# Reading substitutions in a minibinder for 8-oxo-dGTP diphosphatase

The target is 8-oxo-dGTP diphosphatase from Planctomycetota, possibly a single domain of it: MVAVVARRSRLLLIRRSDQVSAPGKFCFPGGAIEEGETEEEAVVRELREELGVRVQPVRRVWESCTEWGVHLSWWQSRLADDAPIVPNAAEVSHIGWYTIPEILGLSDLLSSNRQFLQKVLAGDIQLDLEP

The starting design is an 84-residue minibinder: SLKRDLEKRKLMLFEYIEDEILDQLRALSAAMAAEASGGKGKPSKGKGMTEKQIESLAKAMMRIVIPIVNAIFDKLYEILKPLQ

The target site combines exposed nonpolar side chains (Trp68, Val70, Leu110) with small residues (Ser21, Ala22, Ser111) and charged ones (Arg16, Lys25, Glu35, Glu67). The binder's first helix runs across it, while its second rests against the target's Glu67 and Trp68.

All structures and binding changes here are computed predictions, not observations. Below, residues belong to the binder unless marked as the target's.

## Phe14 to Val, Ile66 to Tyr

Problem: How does this candidate compare with the start?

Solution: It ranks worse, so the start remains the running best. Both original side chains lie against target Trp68, and Ile66 also meets target Glu67. The candidate cannot be placed reliably, so disrupted packing is only an inference.

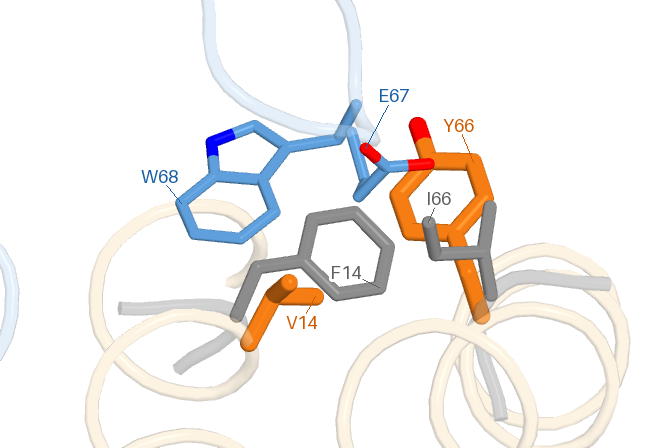
Phe14 to Val and Ile66 to Tyr overlaid on the earlier pose, with old side chains gray, new ones orange, and target Glu67 and Trp68 blue. These views use one predicted model apiece and draw its polar contacts as dashes; only those that persist from model to model count as bonds in the text.

## Arg26 to Trp, Glu55 to Tyr

Problem: What follows when two charges become aromatics?

Solution: Predicted affinity holds about level, and neither is kept. Trp26 removes a positive charge near target Arg114 but finds no lasting partner, while Tyr55 only grazes the surface. Glu15 gains a salt bridge to target Arg16, without evident net benefit.

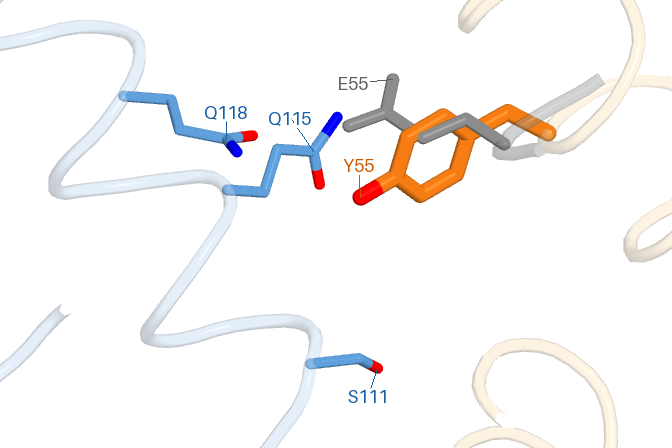
Glu55 to Tyr beside target Ser111, Gln115 and Gln118.

## Leu11 to Val, Phe14 to Val

Problem: How do two valines fare in the first helix?

Solution: They are predicted to weaken binding and are dropped. Leu11 normally touches target Val70, and Phe14 target Trp68. No dependable pose emerges, but valine is shorter and less suited to helices, and either property could matter.

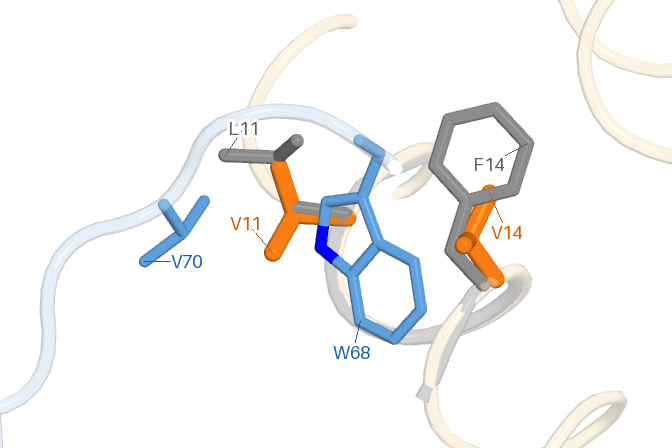
Leu11 to Val and Phe14 to Val overlaid on the earlier pose, with target Trp68 and Val70.

## Met12 to Glu, Tyr16 to Thr

Problem: What do an acid and a small polar residue do here?

Solution: The candidate ranks better and becomes the running best. Glu12 gives up methionine's steady contact with target Ser21, while Thr16 brushes that serine where tyrosine had no stable partner. These small shifts do not explain the gain.

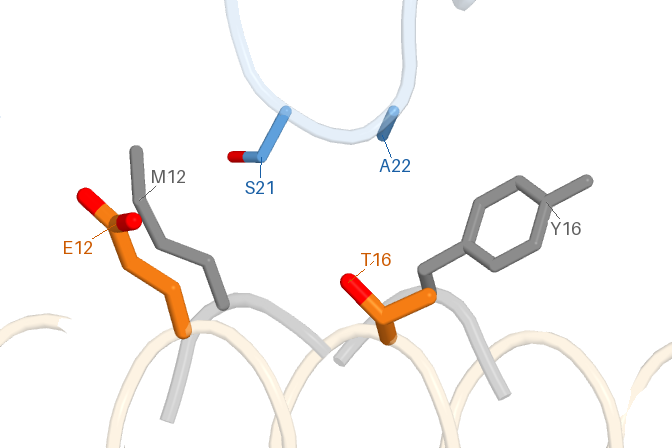
Met12 to Glu and Tyr16 to Thr near target Ser21 and Ala22.

## Leu11 to Asn, Asp19 to Glu

Problem: What comes of an amide and a longer acid?

Solution: Predicted affinity increases greatly, and both carry forward. Asn11 keeps leucine's contact with target Val70 and adds target Trp68. Glu19 preserves the salt bridge to target Lys25 and the hydrogen bonds to target Ser111, and now also nestles against that serine.

Glu15 and Thr16 gain hydrogen bonds to the target's Ser21 and Ala22 backbone, respectively, while Leu22, Arg26 and Glu55 lose packing. The helix may seat differently, though neither substitution can take sole credit.

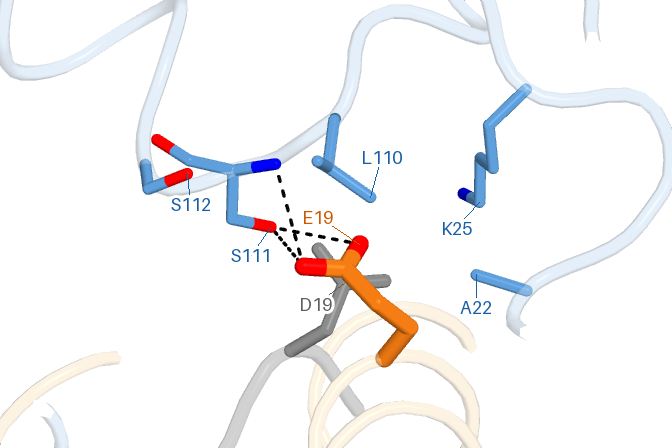
Asp19 to Glu among target Lys25, Leu110 and Ser111.

## Asn11 to Tyr, Glu15 to Pro

Problem: How does the interface respond to these two rings?

Solution: The candidate ranks far worse and is set aside. Tyr11 retains asparagine's partners, but Pro15 loses the salt bridge to target Arg16 and the hydrogen bond to target Ser21. Proline may also distort the helix.

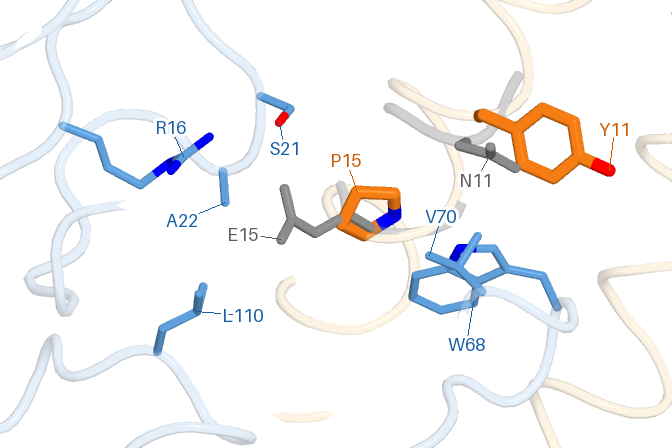
Asn11 to Tyr and Glu15 to Pro with target Arg16, Ser21, Trp68 and Val70.

## Asp5 to Glu, Phe14 to His

Problem: What happens with a longer acid and a more polar ring?

Solution: Predicted affinity decreases sharply, so neither stays. Asp5 has no regular target partner, whereas Phe14 leans on target Trp68. That makes histidine the likelier cause, although the candidate's placement is too uncertain to tell.

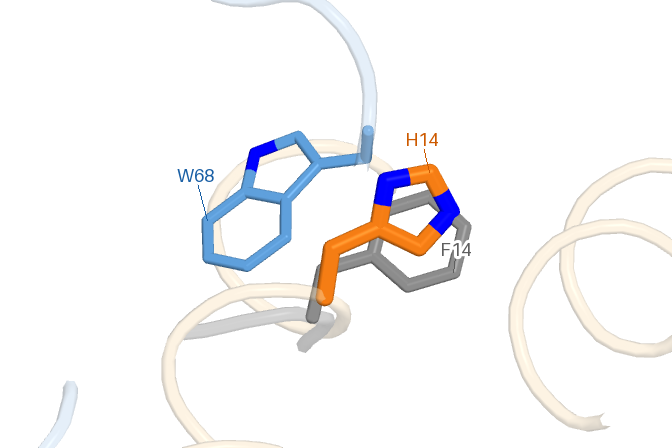
Phe14 to His overlaid on the earlier pose beside target Trp68.

## Arg4 to Lys, Glu18 to Asp

Problem: What is the effect of changing shape while preserving charge?

Solution: The ranking is essentially unchanged, and the running best stands. Lys4 maintains the salt bridge to target Glu35, and Asp18 still touches target Trp68, consistent with an even trade.

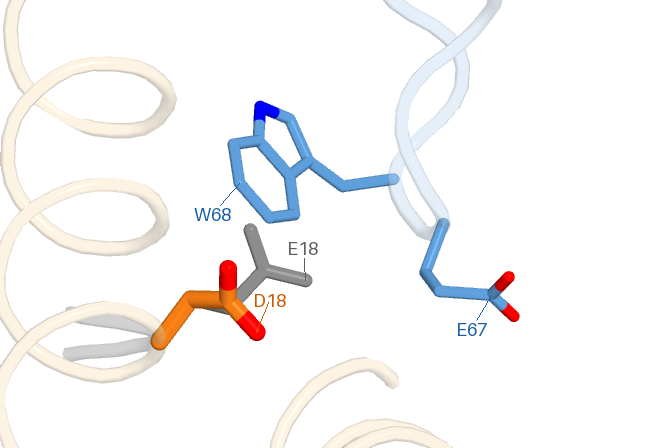
Glu18 to Asp near target Glu67 and Trp68.

## Glu18 to Phe, Glu35 to Ala

Problem: What if two binder acids become nonpolar?

Solution: The pair is predicted to strengthen binding and joins the running best. Position 18 meets target Trp68 before and after, and a phenyl ring plausibly suits that indole better than a carboxylate does. Position 35 has no steady target contact, though alanine could help by stabilizing the helix.

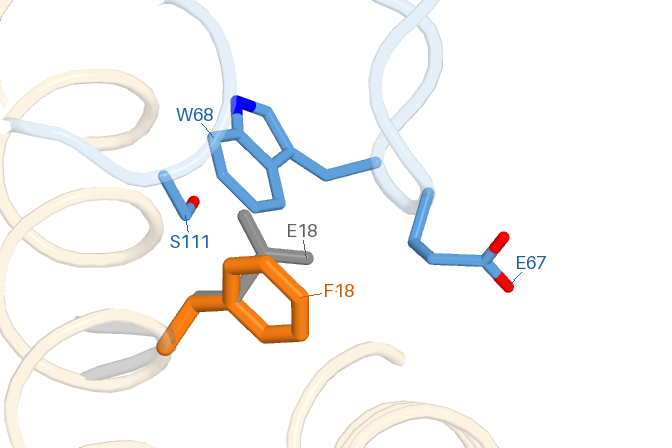
Glu18 to Phe with target Glu67, Trp68 and Ser111.

## Glu19 to Tyr, Leu22 to Gln

Problem: How does this pair near target Ser111 fare?

Solution: It ranks worse and is dropped. Tyr19 keeps the hydrogen bond to that serine's backbone but loses the one to its side chain, and Thr16 loses its bond to target Ala22. New hydrogen bonds from Gln22 and Glu55 to target Ser111 apparently do not compensate.

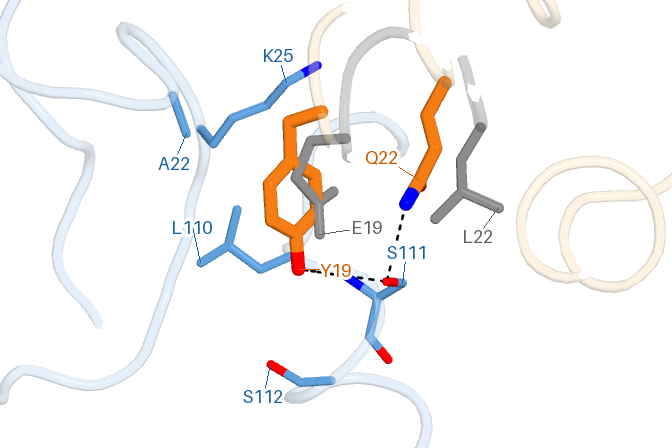
Glu19 to Tyr and Leu22 to Gln beside target Ala22, Leu110 and Ser111.

## Phe14 to Asp, Glu15 to Asp

Problem: What do neighboring aspartates do?

Solution: They are predicted to weaken binding severely and are discarded. No trustworthy complex emerges. Asp14 removes a nonpolar partner of target Trp68, and Asp15 may be too short to bridge the target's Arg16 and Ser21 as glutamate does.

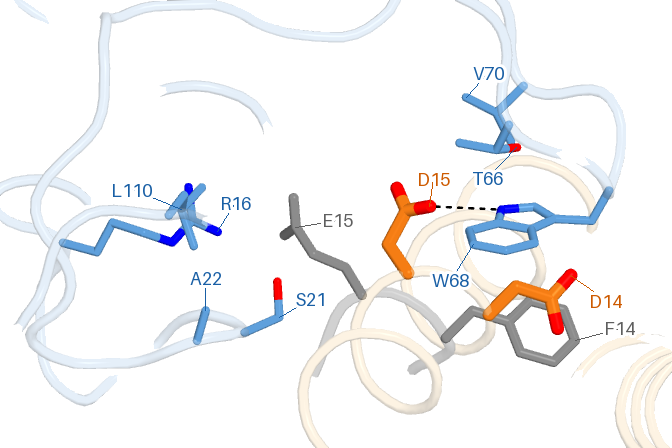
Phe14 to Asp and Glu15 to Asp with target Arg16, Ser21 and Trp68.

## Arg4 to His, Phe14 to Met

Problem: Where does this candidate rank?

Solution: It roughly ties with the running best, which stays. Met14 takes over the contact with target Trp68, suggesting that nonpolar bulk can serve without a ring. However, His4 adds a hydrogen bond to target Glu34, and Ser1 and Lys8 gain contacts nearby, which could mask a cost.

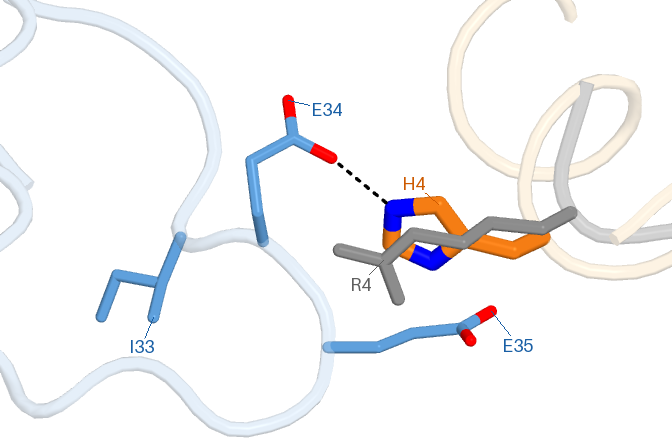
Arg4 to His near target Ile33, Glu34 and Glu35.

## Ala34 to Leu, Lys47 to Ala

Problem: What follows from one helix and one loop substitution?

Solution: Predicted affinity hardly moves, and neither is retained. Neither position engages the target consistently, before or after.

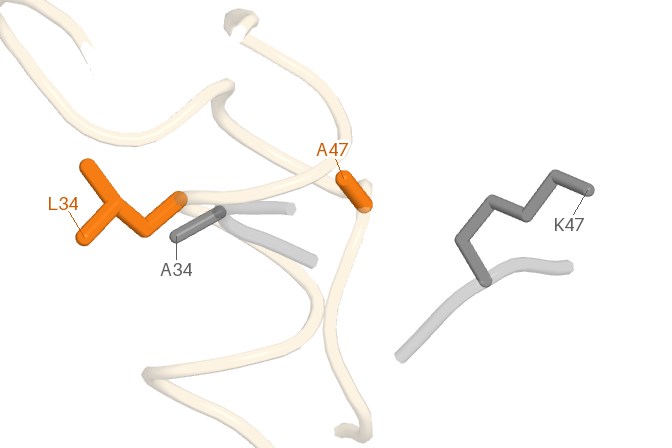
Ala34 to Leu and Lys47 to Ala, with no target residue near enough to draw.

## Glu12 to Tyr, Thr16 to Tyr

Problem: How do two tyrosines compare with the running best?

Solution: Predicted affinity decreases, so both are left behind. Each makes a backbone hydrogen bond with target Ser21, and Tyr16 rests on target Pro23. Yet target Ala22 loses its hydrogen bond from Thr16 and its contact with Glu15, perhaps because the rings crowd this loop.

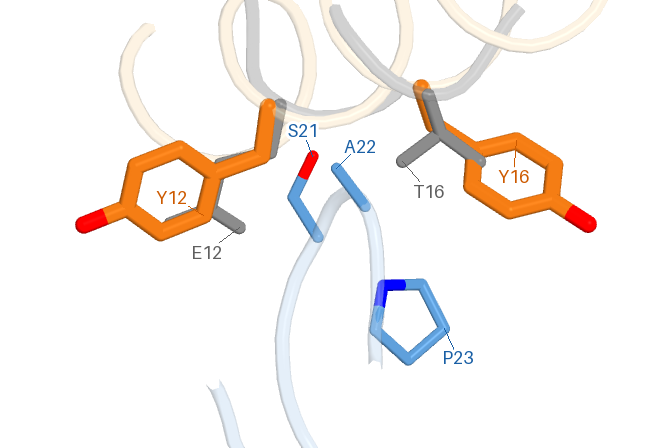
Glu12 to Tyr and Thr16 to Tyr along target Ser21, Ala22 and Pro23.

## Asn11 to Leu, Phe18 to Glu

Problem: What happens when two starting residues return?

Solution: The candidate ranks worse, so Asn11 and Phe18 remain. Leu11 touches target Val70 but not target Trp68, and Glu18 puts a charge back against that tryptophan. Poorer coverage of its ring is a plausible shared cause.

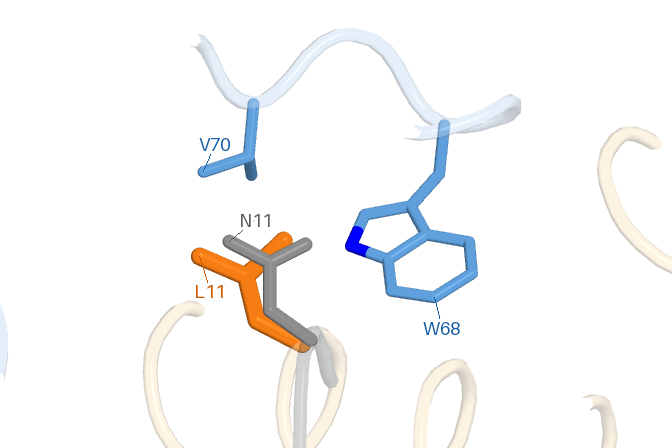
Asn11 to Leu beside target Trp68 and Val70.

## Glu15 to Arg, Phe18 to Met

Problem: What results from a charge reversal and a flexible nonpolar side chain?

Solution: Predicted affinity decreases steeply, and neither is adopted. Arg15 turns the salt bridge with target Arg16 into a meeting of positive charges and loses the hydrogen bond to target Ser21. Met18 still contacts target Trp68, so position 15 is the stronger suspect.

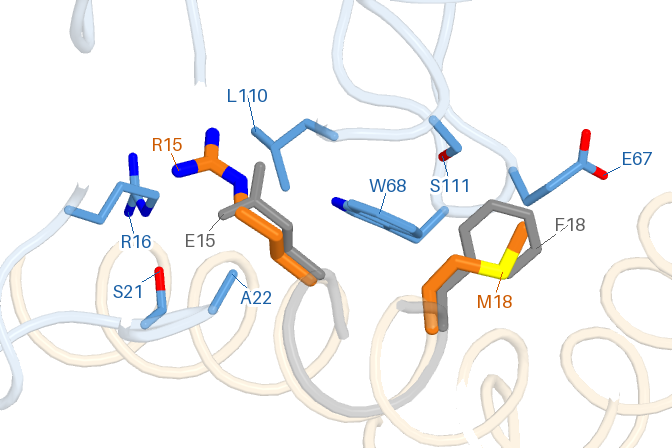
Glu15 to Arg and Phe18 to Met with target Arg16, Ser21 and Trp68.

## What this target wants from a binder

The best design ranks far better than the start. It carries Leu11 to Asn, Met12 to Glu, Tyr16 to Thr, Glu18 to Phe, Asp19 to Glu and Glu35 to Ala.

Its sequence is: SLKRDLEKRKNELFETIFEEILDQLRALSAAMAAAASGGKGKPSKGKGMTEKQIESLAKAMMRIVIPIVNAIFDKLYEILKPLQ

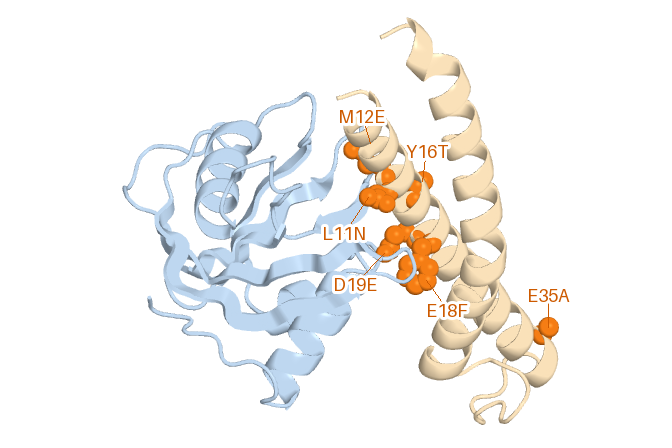
The final complex, with the target pale blue, the binder pale orange and side chains that differ from the start as orange spheres.

Because substitutions come in pairs, preferences at single positions are inferences. The predictions favor surrounding target Trp68 with large nonpolar side chains at 14 and 18, supported by Asn11, Met62 and Ile66. They also favor a neighboring polar network: Glu15 for the target's Arg16 and Ser21, compact Thr16 for its Ala22 backbone, and Glu19 for its Ser111. Asp23, never varied, pairs with target Lys25.

The predictions disfavor candidates with small or polar residues at 14, with proline, aspartate or arginine at 15, or with tyrosine at 16 or 19. Candidates that alter the outlying positions 4, 26, 34, 47 and 55 show little predicted change.